# Designing a helical minibinder against ribosomal protein uL13

The starting design was a 64-residue minibinder whose two helices lay against uL13, a protein of the bacterial large ribosomal subunit.

Target sequence: MKTFVAKPHEVKRDWFVIDAKGKVLGRVASEVARRLRGKHKPEFTPHVDTGDYIVIINAADIVVTGNKAQDKKYFRHTTYPGGIRETNFEKLQERFPGRAIQKAVKGMLPKGPLGYAMIKKLKVYAGAEHPHTAQQPKPLDI

Starting design: DKEEILRILIDDLRYVQEEIAYIKRIIRSDKLSKGLLRFIKRYLRWSQREARELERMIRQVESQ

Binder helix 1 ran from target Y116 and K120, past F96, to N88. Helix 2 returned from target F89 and V64, across the basic R99 and K103, to P113 and Y116. Nothing was measured in a lab: both structures and outcomes came from a prediction model. Each trial was made on the best design so far, called the working design, and compared with it.

## Along the two helices

Trial 1 replaced V with T at position 61, and the variant was an equally good predicted binder. Neither side chain made steady contact from this end of helix 2, which probably made the added hydroxyl immaterial. V61 stayed.

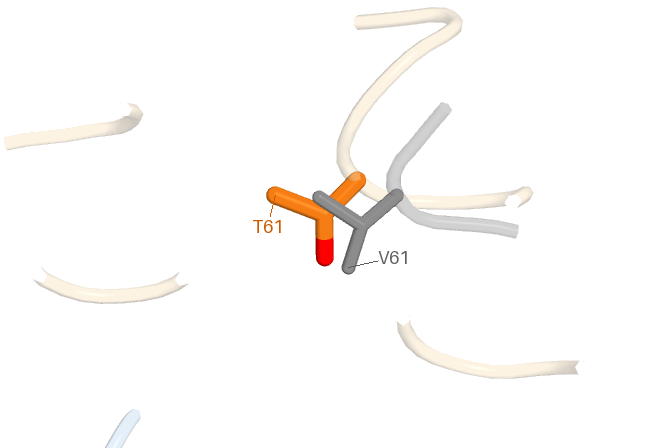
V to T at position 61, with no target residue near enough to draw; close-ups show old side chains gray, new ones orange and target residues blue. Each close-up shows one of several predicted models, with close polar atoms joined by dashes; only those that persist from model to model count as bonds in the text.

Trial 2, F to R at position 39, gave a far poorer predicted binder and was dropped. The helix 2 phenylalanine had rested against target V64 and F89, whereas the variant could not be placed reliably. A charged side chain probably suited that nonpolar patch badly.

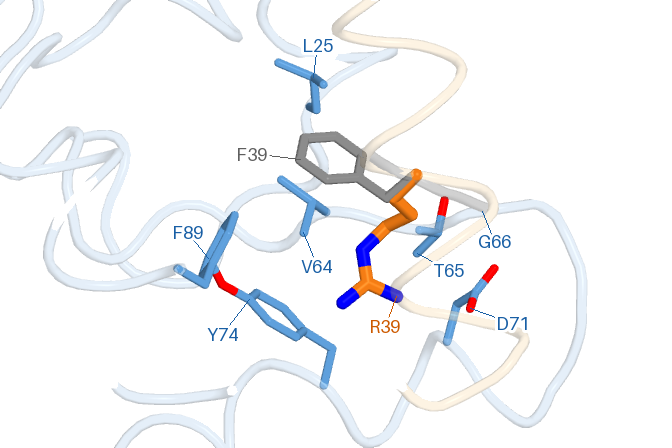
F to R at position 39, overlaid on the earlier pose near target L25, V64, Y74 and F89.

In trial 3, M to D at position 57 made a far poorer predicted binder. Methionine had reached from helix 2 to target G112, P113 and Y116. Aspartate held no steady contact, and binder D12 lost its bonds to target Y116 and K120. A short acid apparently could not supply the same nonpolar cover, and M57 was retained.

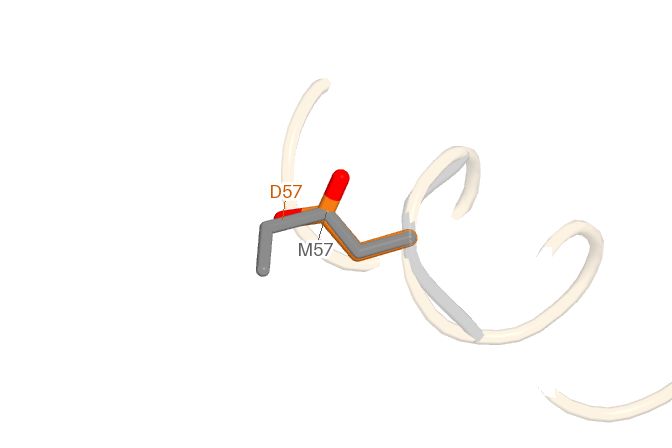
M to D at position 57, with the earlier binder overlaid on the variant's pose.

Trial 4 combined E to P at position 19 with I to V at position 26; the result, a far poorer predicted binder, was discarded. In helix 1, E19 had formed salt bridges with target R99 and K103, and I26 had touched target N88 and L92. No dependable pose emerged for the variant. Proline removes the charge and disrupts helices, making it the likelier cause, though neither replacement was isolated.

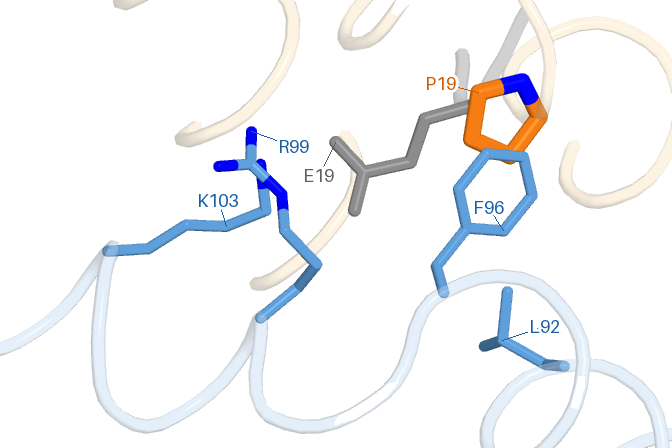
E to P at position 19, overlaid on the earlier pose near target L92, F96, R99 and K103.

## The edges of the interface

Trial 5 changed E to D at position 53 and produced a better predicted binder, which became the working design. The helix 2 glutamate had only grazed target K106 and K111. Aspartate settled against K111 and hydrogen-bonded to the target backbone at G112, while binder R49 gained a hydrogen bond to the backbone of target G107. The shorter side chain seemed to position its carboxylate better for this loop.

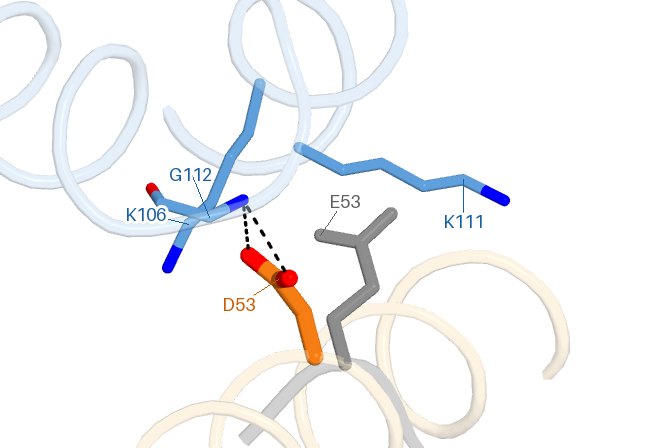
E to D at position 53, beside target K106, K111 and G112.

Trial 6 replaced L with M at both positions 32 and 36. This was a better predicted binder, and both were carried forward. In the binder's connecting loop, M32 brushed target N88 where leucine had no steady partner; in helix 2, M36 kept leucine's contact with target F89. Binder Y22 gained target R95, but binder I40 left target F89 and the new R49 hydrogen bond disappeared. These mixed changes did not clearly explain the gain or credit either methionine.

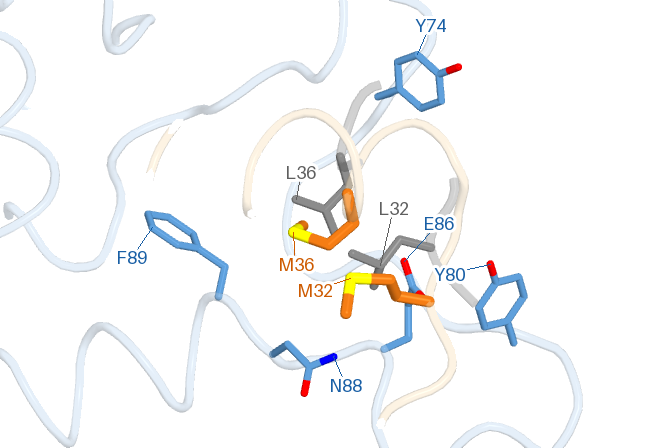
L to M at positions 32 and 36, near target Y74, N88 and F89.

## The central aromatics and their neighbours

Trial 7, Y to F at position 43, yielded a poorer predicted binder and was not kept. From helix 2, either ring lay against target L92, R99, A100 and K103, though binder E50 lost its salt bridge to K103. A polar tip may suit this partly charged site, but the ring's own contacts did not explain the decline.

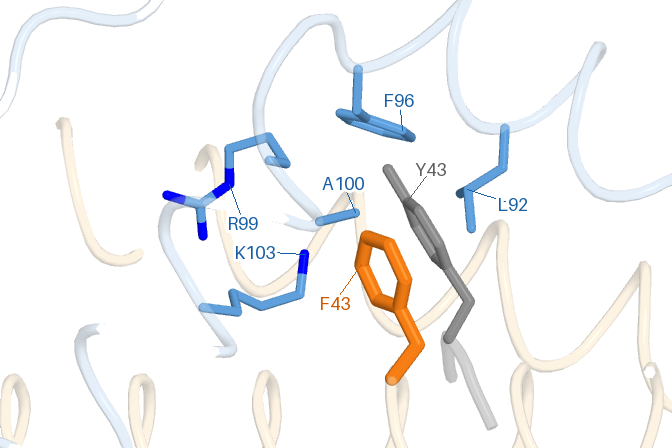
Y to F at position 43, among target L92, F96, R99, A100 and K103.

Trial 8 paired W to E at position 46 with R to Y at position 49, giving a comparable predicted binder that was not adopted. The helix 2 tryptophan had covered target L25, K103 and A104; glutamate merely skimmed K103. Position 49 had no steady partner either way. New hydrogen bonds from binder Y43 to target Q93 and the A100 backbone may have offset the lost packing.

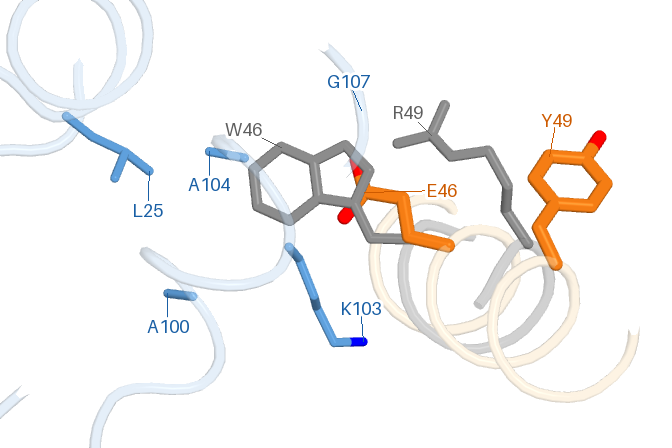
W to E at position 46 and R to Y at position 49, near target L25, K103, A104 and G107.

With Y to W at position 15, trial 9 gave a poorer predicted binder, so tyrosine stayed. Both rings leaned from helix 1 onto target F96 and R99. However, binder E19 no longer packed against R99, and binder E50 lost its salt bridge to target K103. The larger ring may have unsettled its neighbours.

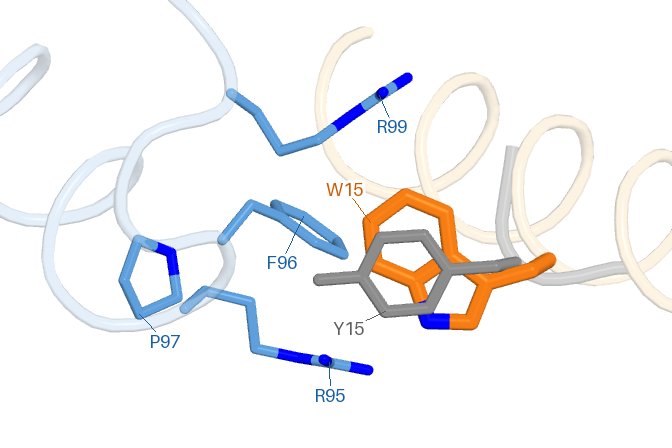
Y to W at position 15, beside target R95, F96, P97 and R99.

Trial 10 introduced E to F at position 19 and F to Y at position 39. The variant was a far poorer predicted binder and was set aside. Binder F19 touched target L92, F96 and R99 but could not form glutamate's salt bridges. Binder Y39 scarcely reached target V64, where phenylalanine had engaged L25, V64 and F89, and the pose shifted. Either the lost charge or a hydroxyl in the nonpolar patch could have been responsible.

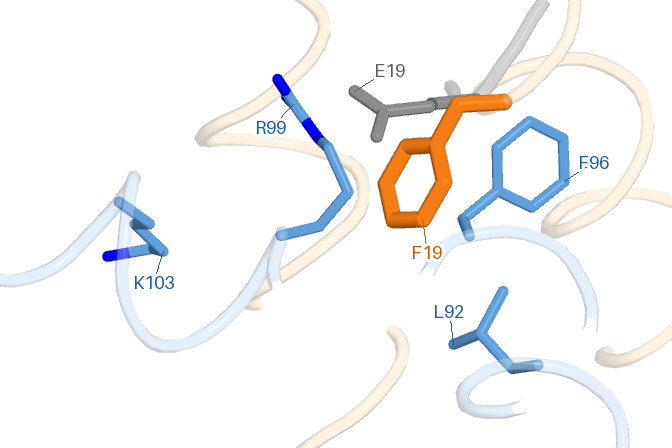
E to F at position 19, among target L92, F96, R99 and K103.

## Charged positions in helix 1 and the loop

In trial 11, D to E at position 12 and E to L at position 18 made a far poorer predicted binder; neither was kept. Binder E12 preserved the hydrogen bond to target Y116 but lost the salt bridge to K120, while position 18 remained marginal. Binder D53 and L54 also lost their nearby contacts. The longer acid may have disturbed this end of the interface, although the leucine could not be excluded.

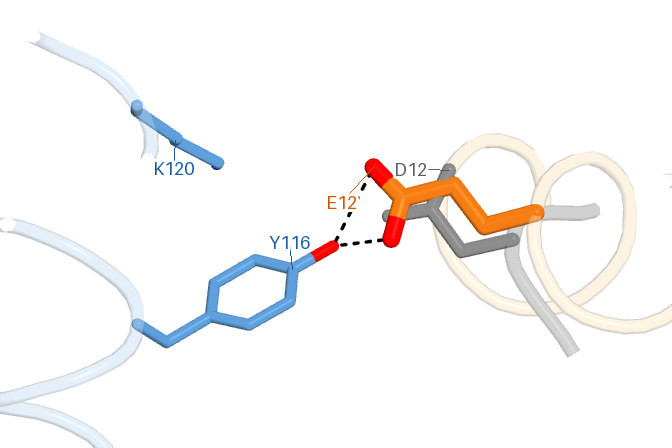
D to E at position 12, beside target Y116 and K120.

Trial 12, K to R at position 31, gave a similar predicted binder and left the working design unchanged. Both loop side chains only brushed target N88, so exchanging one positive charge for another presumably mattered little.

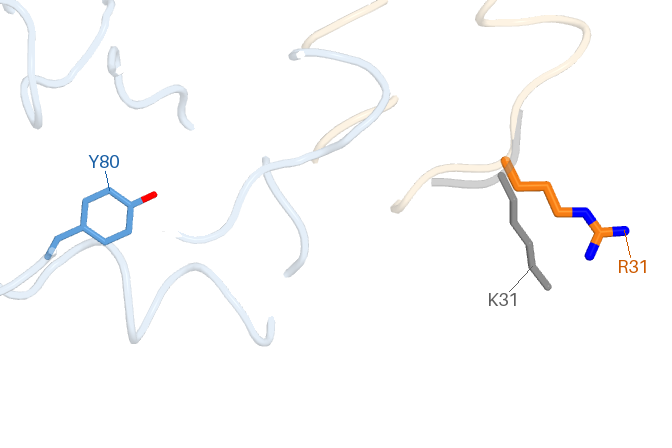
K to R at position 31, with target Y80.

## Around target R99 and K103

Trial 13 changed W to M at position 46 and R to D at position 49. The variant was about as good a predicted binder and was not taken forward. Methionine kept tryptophan's contact with target K103 but not L25 or A104, and position 49 stayed unengaged. Binder Y43 again gained hydrogen bonds to target Q93 and the A100 backbone, possibly compensating.

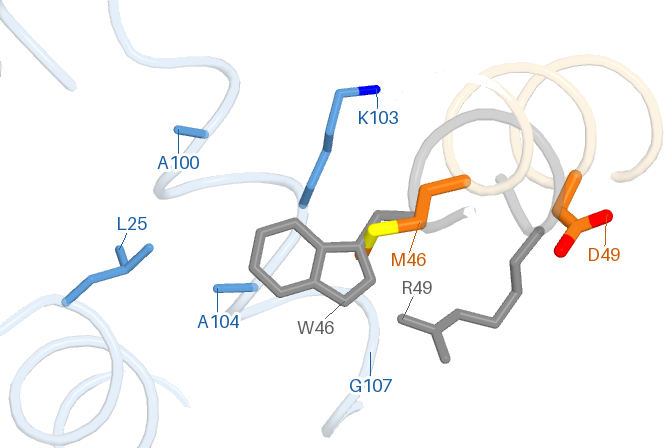
W to M at position 46 and R to D at position 49, near target L25, K103, A104 and G107.

Trial 14 joined L to Y at position 9 with E to F at position 19, producing a far poorer predicted binder that was dropped. Early in helix 1, tyrosine lay against target Y116 as leucine had. Binder F19 again forfeited the salt bridges to target R99 and K103, the pose moved, and binder F39 lost target L25 and V64. The replacement shared with trial 10 pointed to position 19, without isolating it.

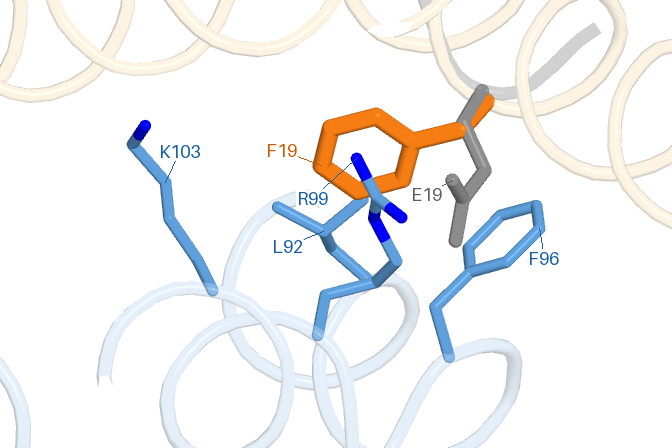
E to F at position 19, with target L92, F96, R99 and K103.

## The target helix at N88 and L92

Trial 15 replaced I with M at position 40, making a better predicted binder and a new working design. From helix 2, isoleucine had only just reached target L92. Methionine nestled against target N88, F89 and L92, suggesting that its longer, unbranched chain filled space that isoleucine could not.

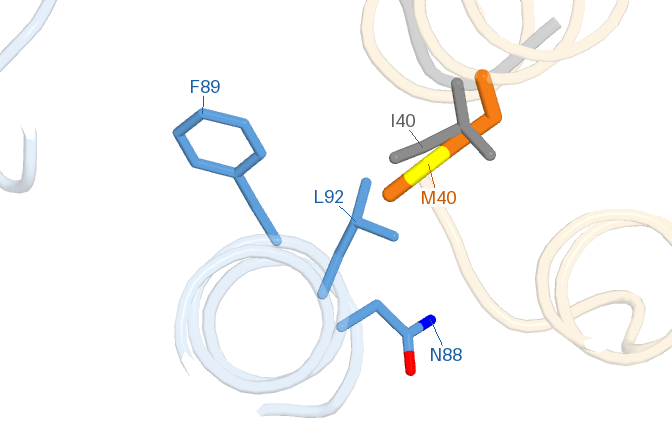
I to M at position 40, beside target N88, F89 and L92.

In trial 16, I to L at position 26 gave an equivalent predicted binder, and I26 stayed. Leucine kept the contact with target N88 and added L92. Binder R49 gained a hydrogen bond to the backbone of target K106 but also pressed against the like-charged target K111, so gains and costs may have cancelled.

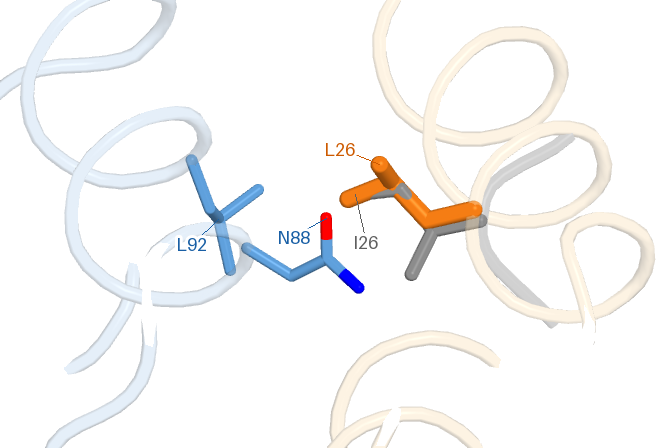
I to L at position 26, beside target N88 and L92.

## The middle of the binding face

Trial 17, W to L at position 46 with R to D at position 49, yielded neither a better nor a poorer predicted binder and was not adopted. Of tryptophan's target partners, leucine retained only K103; aspartate grazed target K111 where arginine had grazed G107. The large ring again appeared dispensable, at least when position 49 changed too.

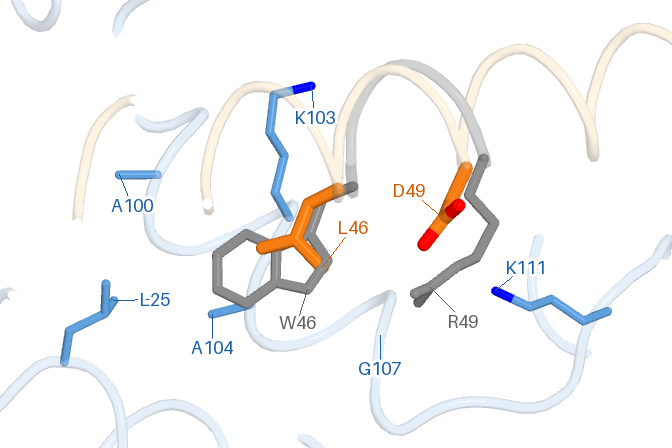
W to L at position 46 and R to D at position 49, near target L25, K103, A104 and K111.

Trial 18 combined D to G at position 1 with Y to Q at position 43. It gave a comparable predicted binder, and the working design stood. The binder's first residue had no steady contact in either form. Glutamine gave up much of tyrosine's packing but still touched target A100 and hydrogen-bonded to K103. Alongside trial 7, this suggested that polarity mattered more here than a ring.

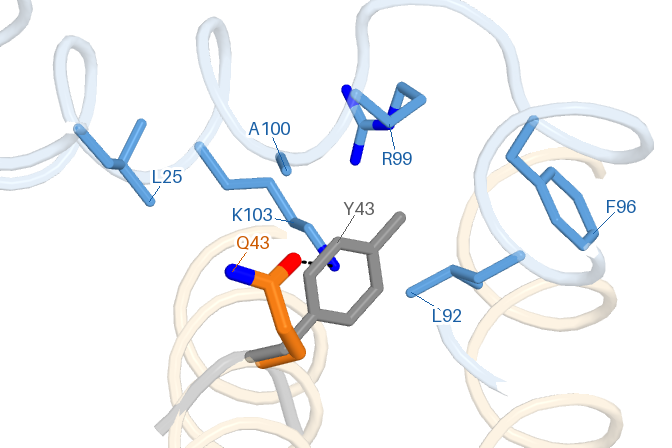
Y to Q at position 43, among target L92, R99, A100 and K103.

Trial 19 changed E to D at position 19 and K to R at position 31. This far poorer predicted binder was discarded. It took a different pose, in which neither new residue held steady contact and position 19's salt bridges were gone. Because the arginine had been neutral alone in an earlier working design, aspartate was the likelier cause, perhaps being too short to bridge target R99 and K103.

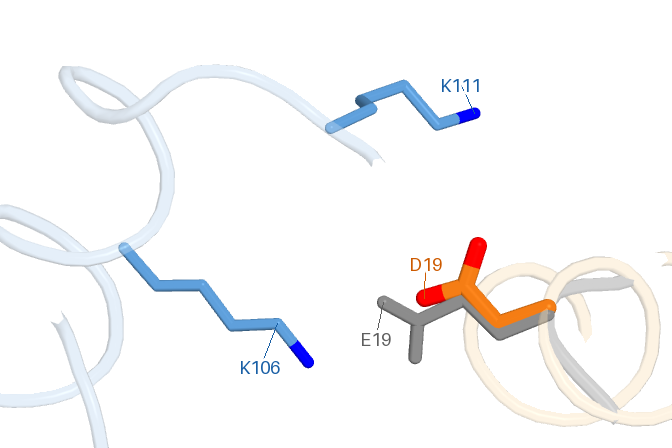
E to D at position 19, with the earlier binder overlaid on the variant's pose near target K106 and K111.

## The whole interface

The best design came from trial 15 and carried M32, M36, M40 and D53. It was a far better predicted binder than the start, with a confidently modelled interface.

Final design: DKEEILRILIDDLRYVQEEIAYIKRIIRSDKMSKGMLRFMKRYLRWSQREARDLERMIRQVESQ

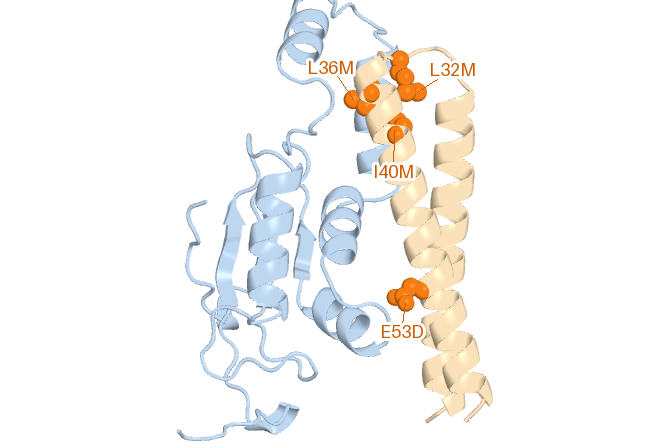
The final complex, with the target pale blue, the binder pale orange and side chains that differ from the start as orange spheres.

The predictions favored acids of suitable length facing the target's basic residues: glutamate at binder position 19 for R99 and K103, aspartate at 12 for K120, and aspartate at 53 for the K111–G112 loop. The evidence at 12 and 19 came from paired replacements. Binder E50 also formed salt bridges but was never varied.

They also favored nonpolar packing on both flanks: binder F39 on target L25, V64 and F89, M40 on N88, F89 and L92, and M57 on P113 and Y116, with binder M32 and M36 helping as a pair. In the middle, tyrosine suited binder position 15 better than tryptophan, and position 43 appeared to prefer a polar tip. Binder positions 31 and 61, and 46 and 49 together, tolerated change.

The changes to avoid, by these predictions, were charge at binder position 39 or 57, loss of polarity at 43 and, probably, lengthening the acid at 12 or shortening or removing the one at 19.